# Mutations in a minibinder against DNA polymerase III subunit beta

The target is DNA polymerase III subunit beta from an unclassified Boseongicola.

Target sequence: MHAEIESRKDEIAEICRRYRVRRLDLFGSAARCTDFDPETSDADFLVDFRRPLPDDMLRCFMGLKFDLADALGRRVDLASMGAIRNKRMQALIDRSRETVYDCKASSAVDAA

Starting binder sequence: GLAAAKRRYLDLIDSLKEDENAAVTFRRAAPELIEDEEDPEIASLLRDFAQVMTLRINEFADAADEDEEERSFRLRAFLSNMRETAEETFDRLQ

Co-folded model of the target and the binder:
């Protein structure tokens, strides 16, 4: 995971809690750390939301995207885990993906 | 531009509210809307909207244990929320 993302994991986790994220994984160049340009590269995330999905799902999706972009100072692309239909794209994502946030680790604390 | 993309997307959502096969119609129409858009930021926004719609369509297909009237009501409620949020998002970017 690139240092630009790693150094902001606490901010990312707070944003994820705000938007009902179950799991957020980094993929692409920022996860591989081989072709990420800190000045120009997007941050690519794979997201899964808590179930059941809320009626205001689009608000949660867009809020997450915009707030992550602000926190990271760069454009963010989100791919929804349940919306990927291309097996080649899924395989490429799976090779590089690293978990950034998982609500299981956070929900035990929140429940206390 | 942005105003045209807004009108086309909101018109699509409005048409789906009365469509017996909303999932099929959306899957056919959404890629054309995205492909026709020359501005990459607007195209990216349309892709975001399509992902959320796909998630909800898939959730409704998975929850086919409900009667058809209740499912139809919840789909229409979802489309209304999508329309409202999409409109606000388009307006924020102007």
């Amino acid at each position: 995971m690139h240092a630009e993302i790693e150094s902001r994991k606490d901010e990312i986790a707070e944003i994820c809690r705000r938007y009902r994220v179950r799991r957020l994984d980094l993929f692409g160049s920022a996860a591989r750390c081989t072709d990420f340009d800190p000045e120009t590269s997007d941050a690519d995330f794979l997201v899964d939301f808590r179930r059941p999905l809320p009626d205001d799902m689009l608000r949660c999706f867009m809020g997450l995207k915009f707030d992550l972009a602000d926190a990271l100072g760069r454009r963010v692309d989100l791919a929804s885990m349940g919306a990927i239909r291309n097996k080649r794209m899924q395989a490429l994502i799976d090779r590089s993906r690293e978990t950034v946030y998982d609500c299981k680790a956070s929900s035990a604390v929140d429940a206390a | 531009g942005l105003a045209a993309a807004k009108r086309r997307y909101l018109d699509l959502i409005d048409s789906l509210k009365e469509d017996e096969n909303a999932a099929v119609t959306f899957r056919r129409a959404a890629p054309e809307l995205i492909e026709d858009e020359e501005d990459p930021e607007i195209a990216s926004l349309l892709r975001d909207f399509a992902q959320v719609m796909t998630l909800r369509i898939n959730e409704f297909a998975d929850a086919a244990d409900e009667d058809e009237e209740e499912r139809s009501f919840r789909l229409r409620a979802f489309l209304s929320n999508m329309r409202e949020t999409a409109e606000e998002t388009f307006d924020r970017l102007q």

All structures and effects described here are computed predictions, with no experiment to confirm them.

## p.Ser44Gly/p.Asn81Lys

The mutant p.Ser44Gly/p.Asn81Lys is expected to leave affinity about the same, so the starting design remains the incumbent, the best design so far. Glycine gives up the marginal contacts of binder Ser44 in helix 3. In helix 4, binder Asn81 hydrogen-bonds to the backbone of target Asp55, whereas lysine only grazes target Asp55 and Asp56. The salt bridge from binder Arg56 to target Asp55 also disappears, suggesting that these polar contacts contribute little.

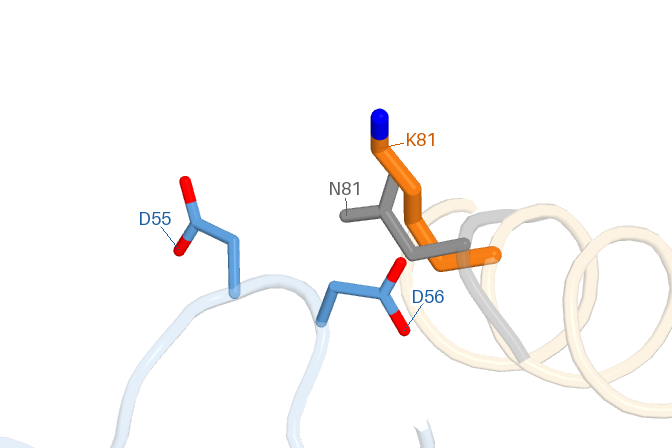
The mutation p.Asn81Lys, with the old side chain in gray, the new in orange, and target Asp55 and Asp56 in blue. The close-ups each come from a single predicted structure, whose polar contacts are dashed; the text follows the consensus of the predictions, so the two can differ.

## p.Gln51Leu/p.Thr85Ile

A large reduction in affinity is expected from p.Gln51Leu/p.Thr85Ile. In the incumbent, Gln51 in helix 3 hydrogen-bonds to the backbone of target strand residues Leu78 and Ser80, while Thr85 in helix 4 rests against target Leu58 and Arg59. Neither new side chain can form hydrogen bonds, but the mutant cannot be placed reliably on the target, and the two effects cannot be separated.

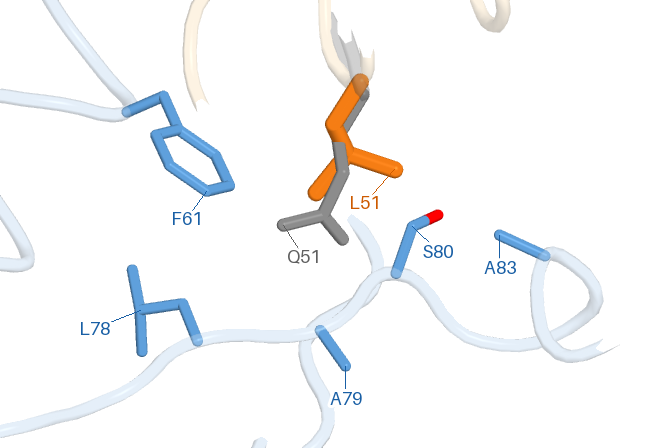
The mutation p.Gln51Leu, shown with target Phe61, Leu78, Ser80 and Ala83.

## p.Ser15Arg/p.Arg56Ser

The pair p.Ser15Arg/p.Arg56Ser is expected to enhance affinity, and both mutations are carried forward in the new incumbent. Binder position 15, in helix 1, makes no lasting target contact with either side chain. In helix 3, Arg56 gives up its hydrogen bond to the backbone of target Leu53 and its salt bridge with target Asp55, and serine only brushes target Leu53 and Met57.

Nearby, binder Glu59 gains a salt bridge with target Arg51, while binder Leu55 leaves target Ser80. Removing a long, positive side chain may let Glu59 engage the target loop better, although neither mutation is tested alone.

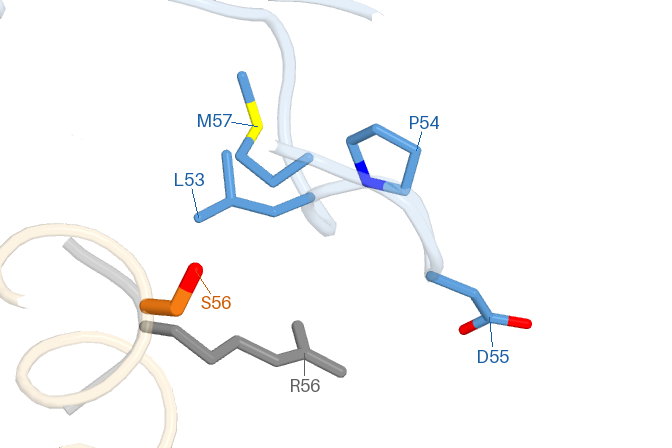
The mutation p.Arg56Ser beside target Leu53, Pro54, Asp55 and Met57.

## p.Leu45Ile/p.Glu59Leu

Introducing p.Leu45Ile/p.Glu59Leu is expected to reduce affinity. Both sites lie in helix 3, and position 45 stays at the margin of the interface. Binder Leu59 still lies against target Leu53 but can neither hydrogen-bond to its backbone nor pair with target Arg51. The missing carboxylate is the likelier cause, and a new contact between binder Asp48 and target Met62 apparently does not compensate.

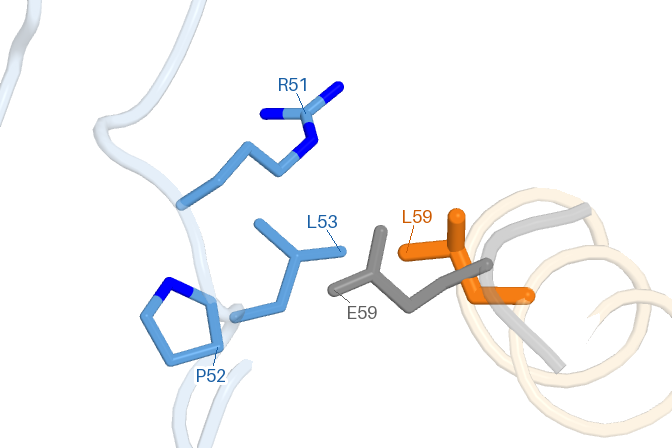
The mutation p.Glu59Leu beside target Arg51, Pro52 and Leu53.

## p.Gln51Asn/p.Leu55Asp

With p.Gln51Asn/p.Leu55Asp, predicted affinity is sharply reduced. Binder Asn51, a methylene shorter than glutamine, meets target Phe61 and no longer bonds to the strand backbone. One turn along helix 3, Leu55 had rested on target Leu53 and Gly82. Aspartate keeps the latter contact and adds a salt bridge with target Arg51 and a hydrogen bond to target Ser80.

Elsewhere, binder Phe49 and Thr89 lose contact with target Met62 and Phe66, respectively. The new polar interactions seem a poor exchange for the lost backbone bonds and nonpolar packing.

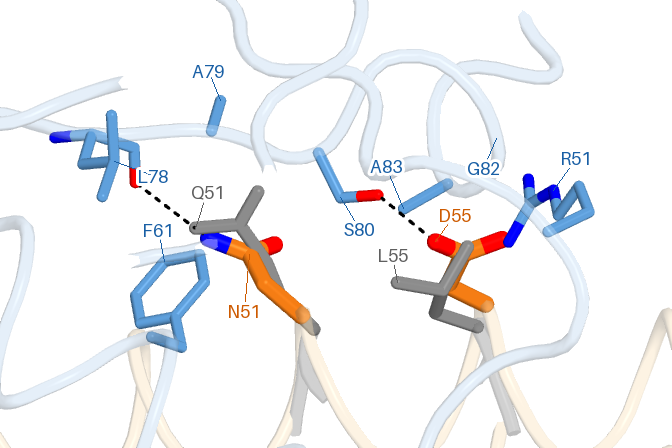
The mutations p.Gln51Asn/p.Leu55Asp with target Arg51, Phe61, Leu78, Ser80 and Gly82.

## p.Gln51Met

On its own, p.Gln51Met is expected to preserve affinity, and the incumbent stays. Methionine forfeits the backbone hydrogen bonds but lies against target Phe61, Ala79 and Ser80. Those bonds therefore appear replaceable, perhaps because a long, flexible side chain can supply packing in their place.

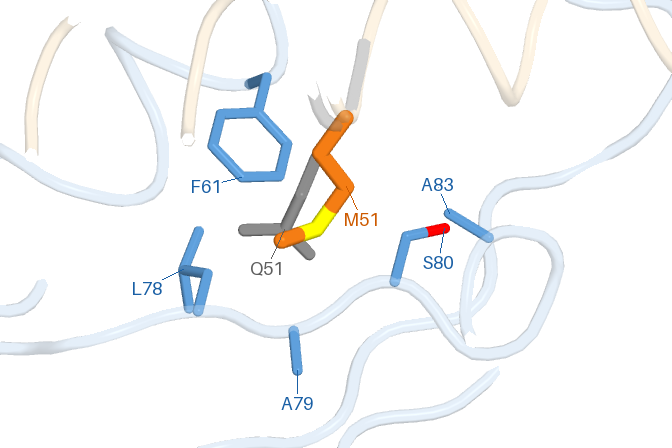
The mutation p.Gln51Met among target Phe61, Leu78, Ala79 and Ser80.

## p.Gln51Ala/p.Glu88Gln

The mutant p.Gln51Ala/p.Glu88Gln is expected to reduce affinity greatly. Alanine loses the bonds to the target strand and, unlike methionine, offers no packing in return. In helix 4, neutralizing binder Glu88 removes its salt bridge with target Arg59, and binder Thr89 also parts from target Phe66. Weakening both helices at once plausibly explains the size of the effect.

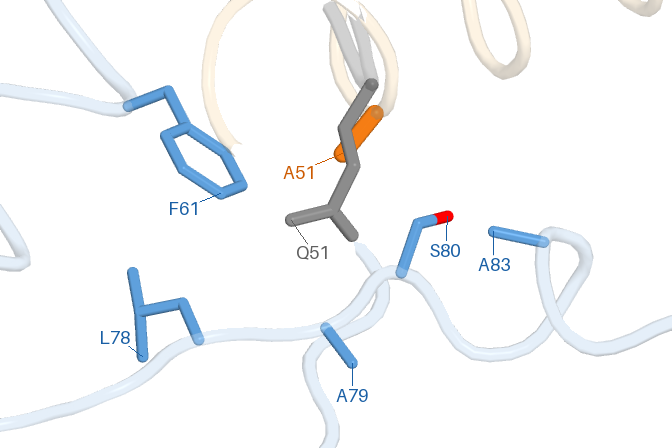
The mutation p.Gln51Ala with target Phe61, Leu78, Ser80 and Ala83.

## p.Glu18Asp

No appreciable change in affinity is expected from p.Glu18Asp, which is not retained. This helix 1 mutation shortens the side chain while conserving its charge, and neither form engages the target.

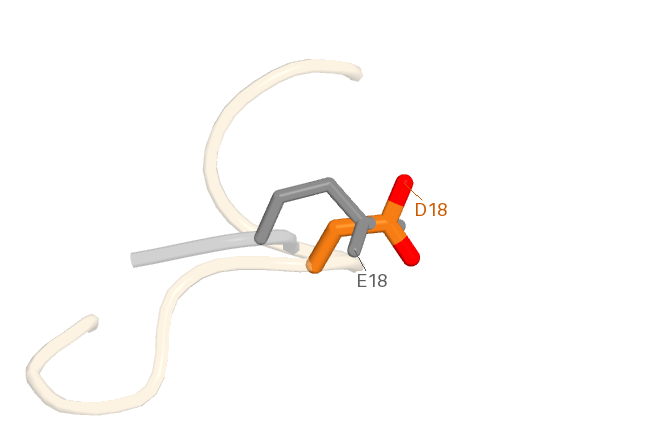
The mutation p.Glu18Asp, with no target residue near enough to draw.

## p.Thr89Asp

Predicted affinity holds steady with p.Thr89Asp, leaving the incumbent in place. Binder Thr89 in helix 4 leans on target Phe66, whereas aspartate only skims target Leu58 and Met62. Binder Asp48 also replaces binder Phe49 against target Met62. The threonine contact seems dispensable, at least when the rest of the interface can adjust.

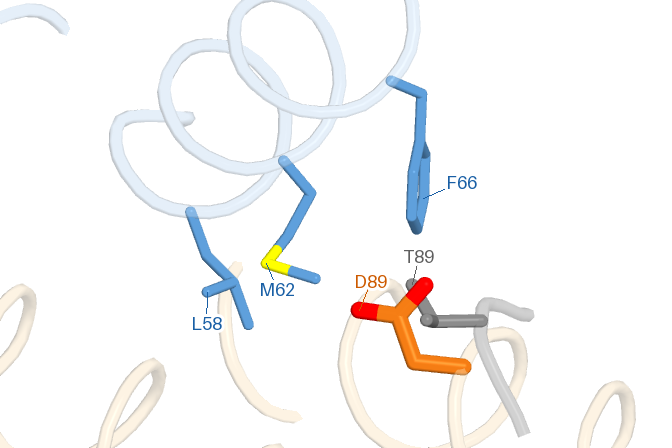
The mutation p.Thr89Asp near target Leu58, Met62 and Phe66.

## p.Asn81Glu

The mutation p.Asn81Glu is expected to have little effect on affinity and is set aside. Glutamate exchanges the hydrogen bond to the backbone of target Asp55 for simple contact with target Asp55 and Asp56. Tolerance of an acid beside this acidic loop suggests a site where solvent screens the charges.

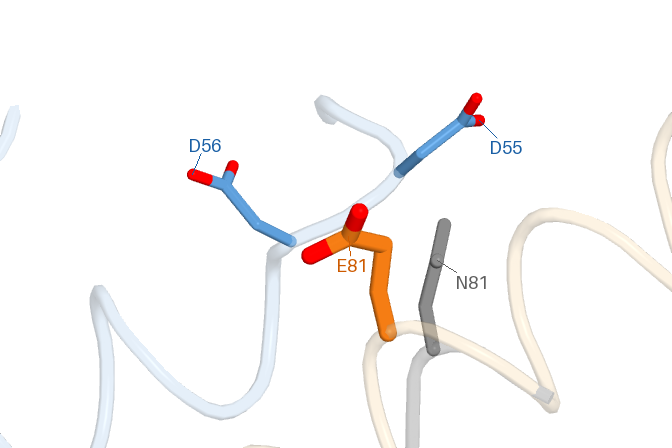
The mutation p.Asn81Glu beside target Asp55 and Asp56.

## p.Glu41Pro/p.Leu55Gln

Reduced affinity is expected for p.Glu41Pro/p.Leu55Gln. Proline removes the salt bridge from binder Glu41 to target Arg75 and constrains the backbone of helix 3. Binder Gln55 stays against target Leu53 and hydrogen-bonds to target Ser80, but binder Glu59 loses its bond to the Leu53 backbone while settling against target Arg51. Either mutation could be responsible.

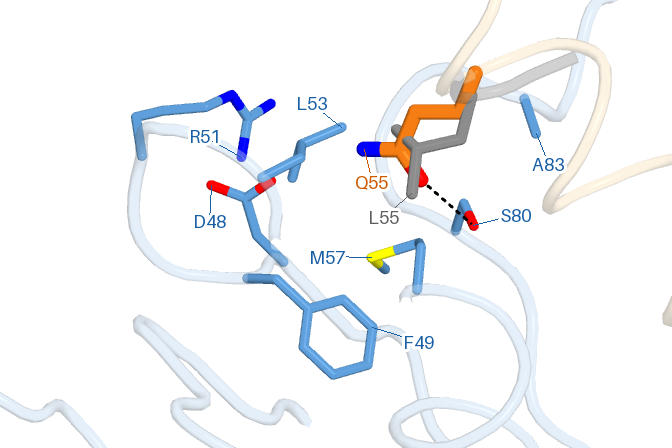
The mutation p.Leu55Gln among target Arg51, Leu53, Met57 and Ser80.

## p.Glu59Ala/p.Ala86Arg

Together, p.Glu59Ala/p.Ala86Arg are expected to reduce affinity severely. Alanine lacks the carboxylate with which binder Glu59 holds target Arg51 and the Leu53 backbone. Binder Ala86, in helix 4, lies just within reach of target Leu58, where a bulky, charged arginine may fit poorly. Both explanations are tentative, since no dependable bound arrangement emerges.

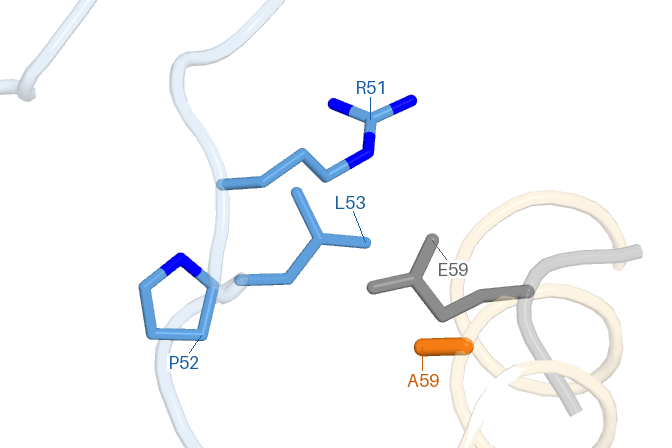
The mutation p.Glu59Ala with target Arg51, Pro52 and Leu53.

## p.Glu41Thr/p.Thr85Phe

The combination p.Glu41Thr/p.Thr85Phe is expected to reduce affinity. Binder position 41 again loses its salt bridge with target Arg75. Binder Phe85 keeps threonine's contacts with target Leu58 and Arg59 and also reaches target Met62, as does binder Asp48. However, binder Phe49 leaves that methionine, and binder Thr89 leaves target Phe66. The ring may displace existing packing, though the lost salt bridge could equally explain the result.

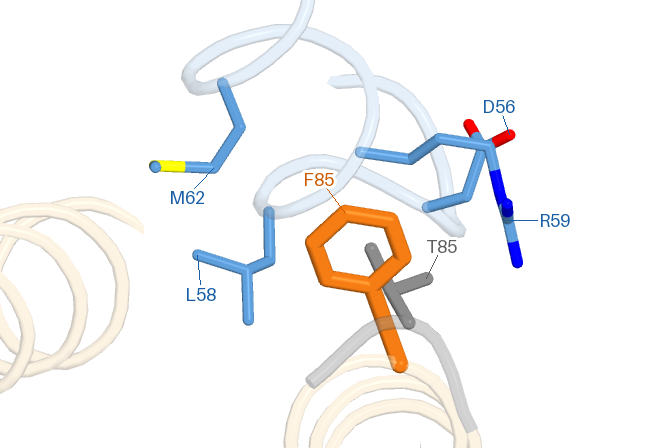
The mutation p.Thr85Phe with target Asp56, Leu58, Arg59 and Met62.

## p.Met82His

The mutation p.Met82His is expected to enhance affinity, and it joins p.Ser15Arg/p.Arg56Ser in the incumbent. At this helix 4 position, methionine and histidine both sit against target Leu58. The gain belongs to this one mutation, but the contacts do not explain it.

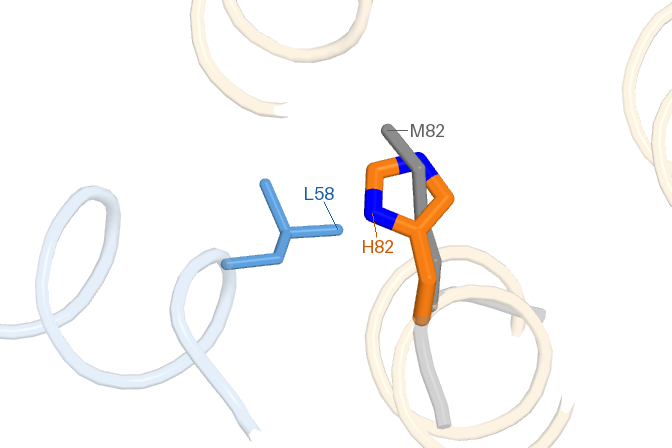
The mutation p.Met82His beside target Leu58.

## p.Asn81Asp/p.Ala86Lys

For p.Asn81Asp/p.Ala86Lys, the expectation is much reduced affinity. In the incumbent, Asn81 touches target Asp56 and Ala86 grazes target Leu58, but the mutant's placement is too uncertain to assign contacts. Because binder position 81 tolerates glutamate in an earlier mutant, suspicion falls on another long, positive side chain at position 86. Repulsion between binder Asp81 and the acidic target loop remains possible.

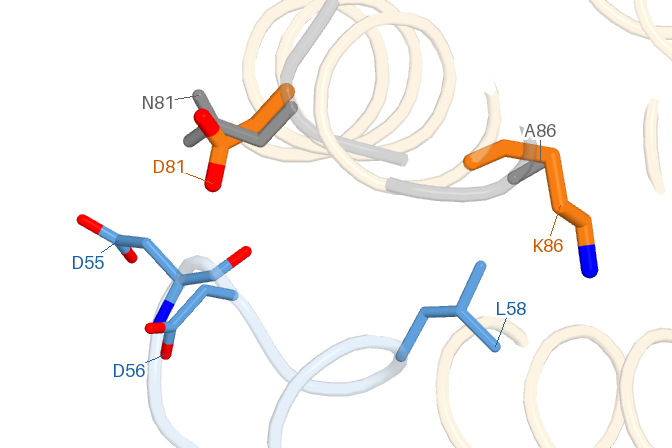
The mutations p.Asn81Asp/p.Ala86Lys with target Asp55, Asp56 and Leu58.

## p.Ala77Val/p.Thr89Met

Affinity is expected to stay much the same with p.Ala77Val/p.Thr89Met, so neither helix 4 mutation is kept. Binder Val77 reaches target Asp55, which alanine did not, and binder Asn81 also gains contact with it. Binder Met89 retains target Phe66 and adds target Met62, which binder Phe49 releases. The added packing may be too peripheral to matter, or may merely offset that loss.

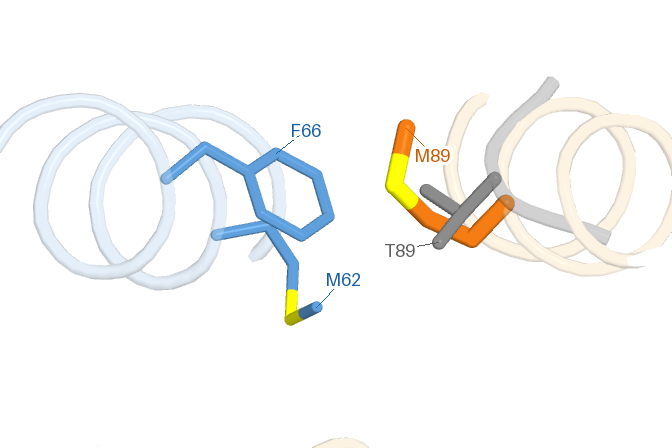
The mutation p.Thr89Met beside target Met62 and Phe66.

## p.Val24Ala/p.Thr54Phe

The mutant p.Val24Ala/p.Thr54Phe roughly matches the incumbent in predicted affinity and does not replace it. Neither binder position 24 in helix 2 nor position 54 in helix 3 holds a persistent target contact in either design, which is consistent with the neutral result.

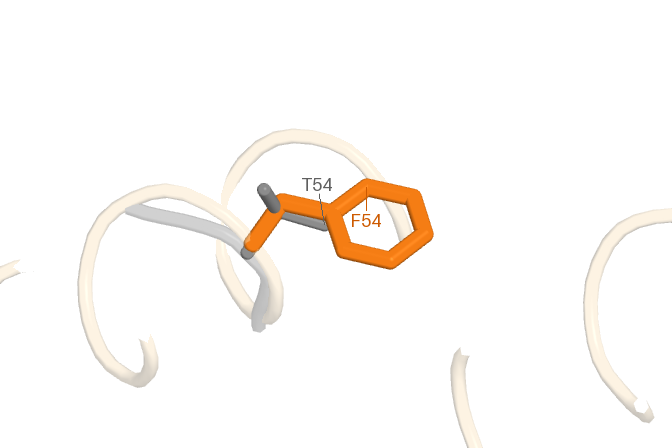
The mutation p.Thr54Phe, with no target residue close enough to show.

## The design carrying p.Ser15Arg/p.Arg56Ser/p.Met82His

The best design overall carries p.Ser15Arg/p.Arg56Ser/p.Met82His. Its interface is modelled with confidence, and these mutations together are expected to enhance affinity greatly over the start.

Final binder sequence: GLAAAKRRYLDLIDRLKEDENAAVTFRRAAPELIEDEEDPEIASLLRDFAQVMTLSINEFADAADEDEEERSFRLRAFLSNHRETAEETFDRLQ

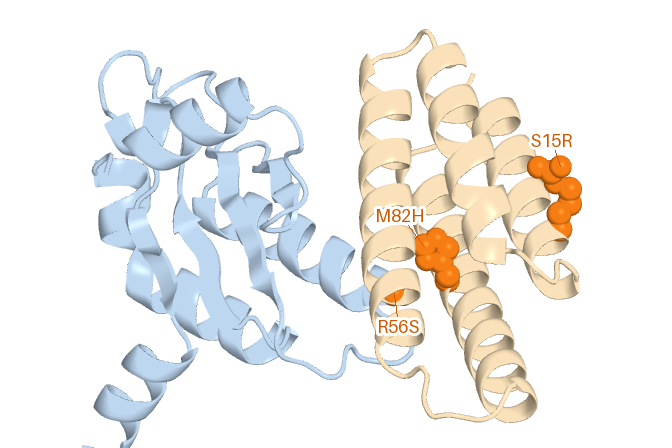
The final complex, with the target in pale blue, the binder in pale orange, and the side chains changed from the start as orange spheres.

## What this target wants from a binder

The predictions favor a nonpolar center presented by binder helices 3 and 4. Binder Phe49 and Val52 together cover target Met57, Leu58, Phe61 and Met62. Binder His82, preferred over methionine, meets target Leu58, as does binder Thr85, which also hydrogen-bonds to target Asp56 and Arg59 in the final design. Binder Thr89 and Arg92 rest on target Phe66.

Around this center, the favored design sets acids against the target's basic residues: binder Glu41, Asp48, Glu59 and Glu88 pair with target Arg75, Lys65, Arg51 and Arg59, respectively. Binder position 51 appears to need a long, unbranched side chain that reaches the target strand, either glutamine for hydrogen bonding or methionine for packing. Leucine is favored at binder position 55, and serine at 56, though the latter is tested only alongside Arg15. Binder positions 81 and 89 accept some variety.

The predictions disfavor removing the acid at binder position 41, 59 or 88, placing alanine, asparagine or leucine at 51, making 55 polar, putting a larger hydrophobic residue at 85, or replacing Ala86 with a long, positive side chain. Each of these cautions comes from double mutants, so the share of any single mutation remains an inference.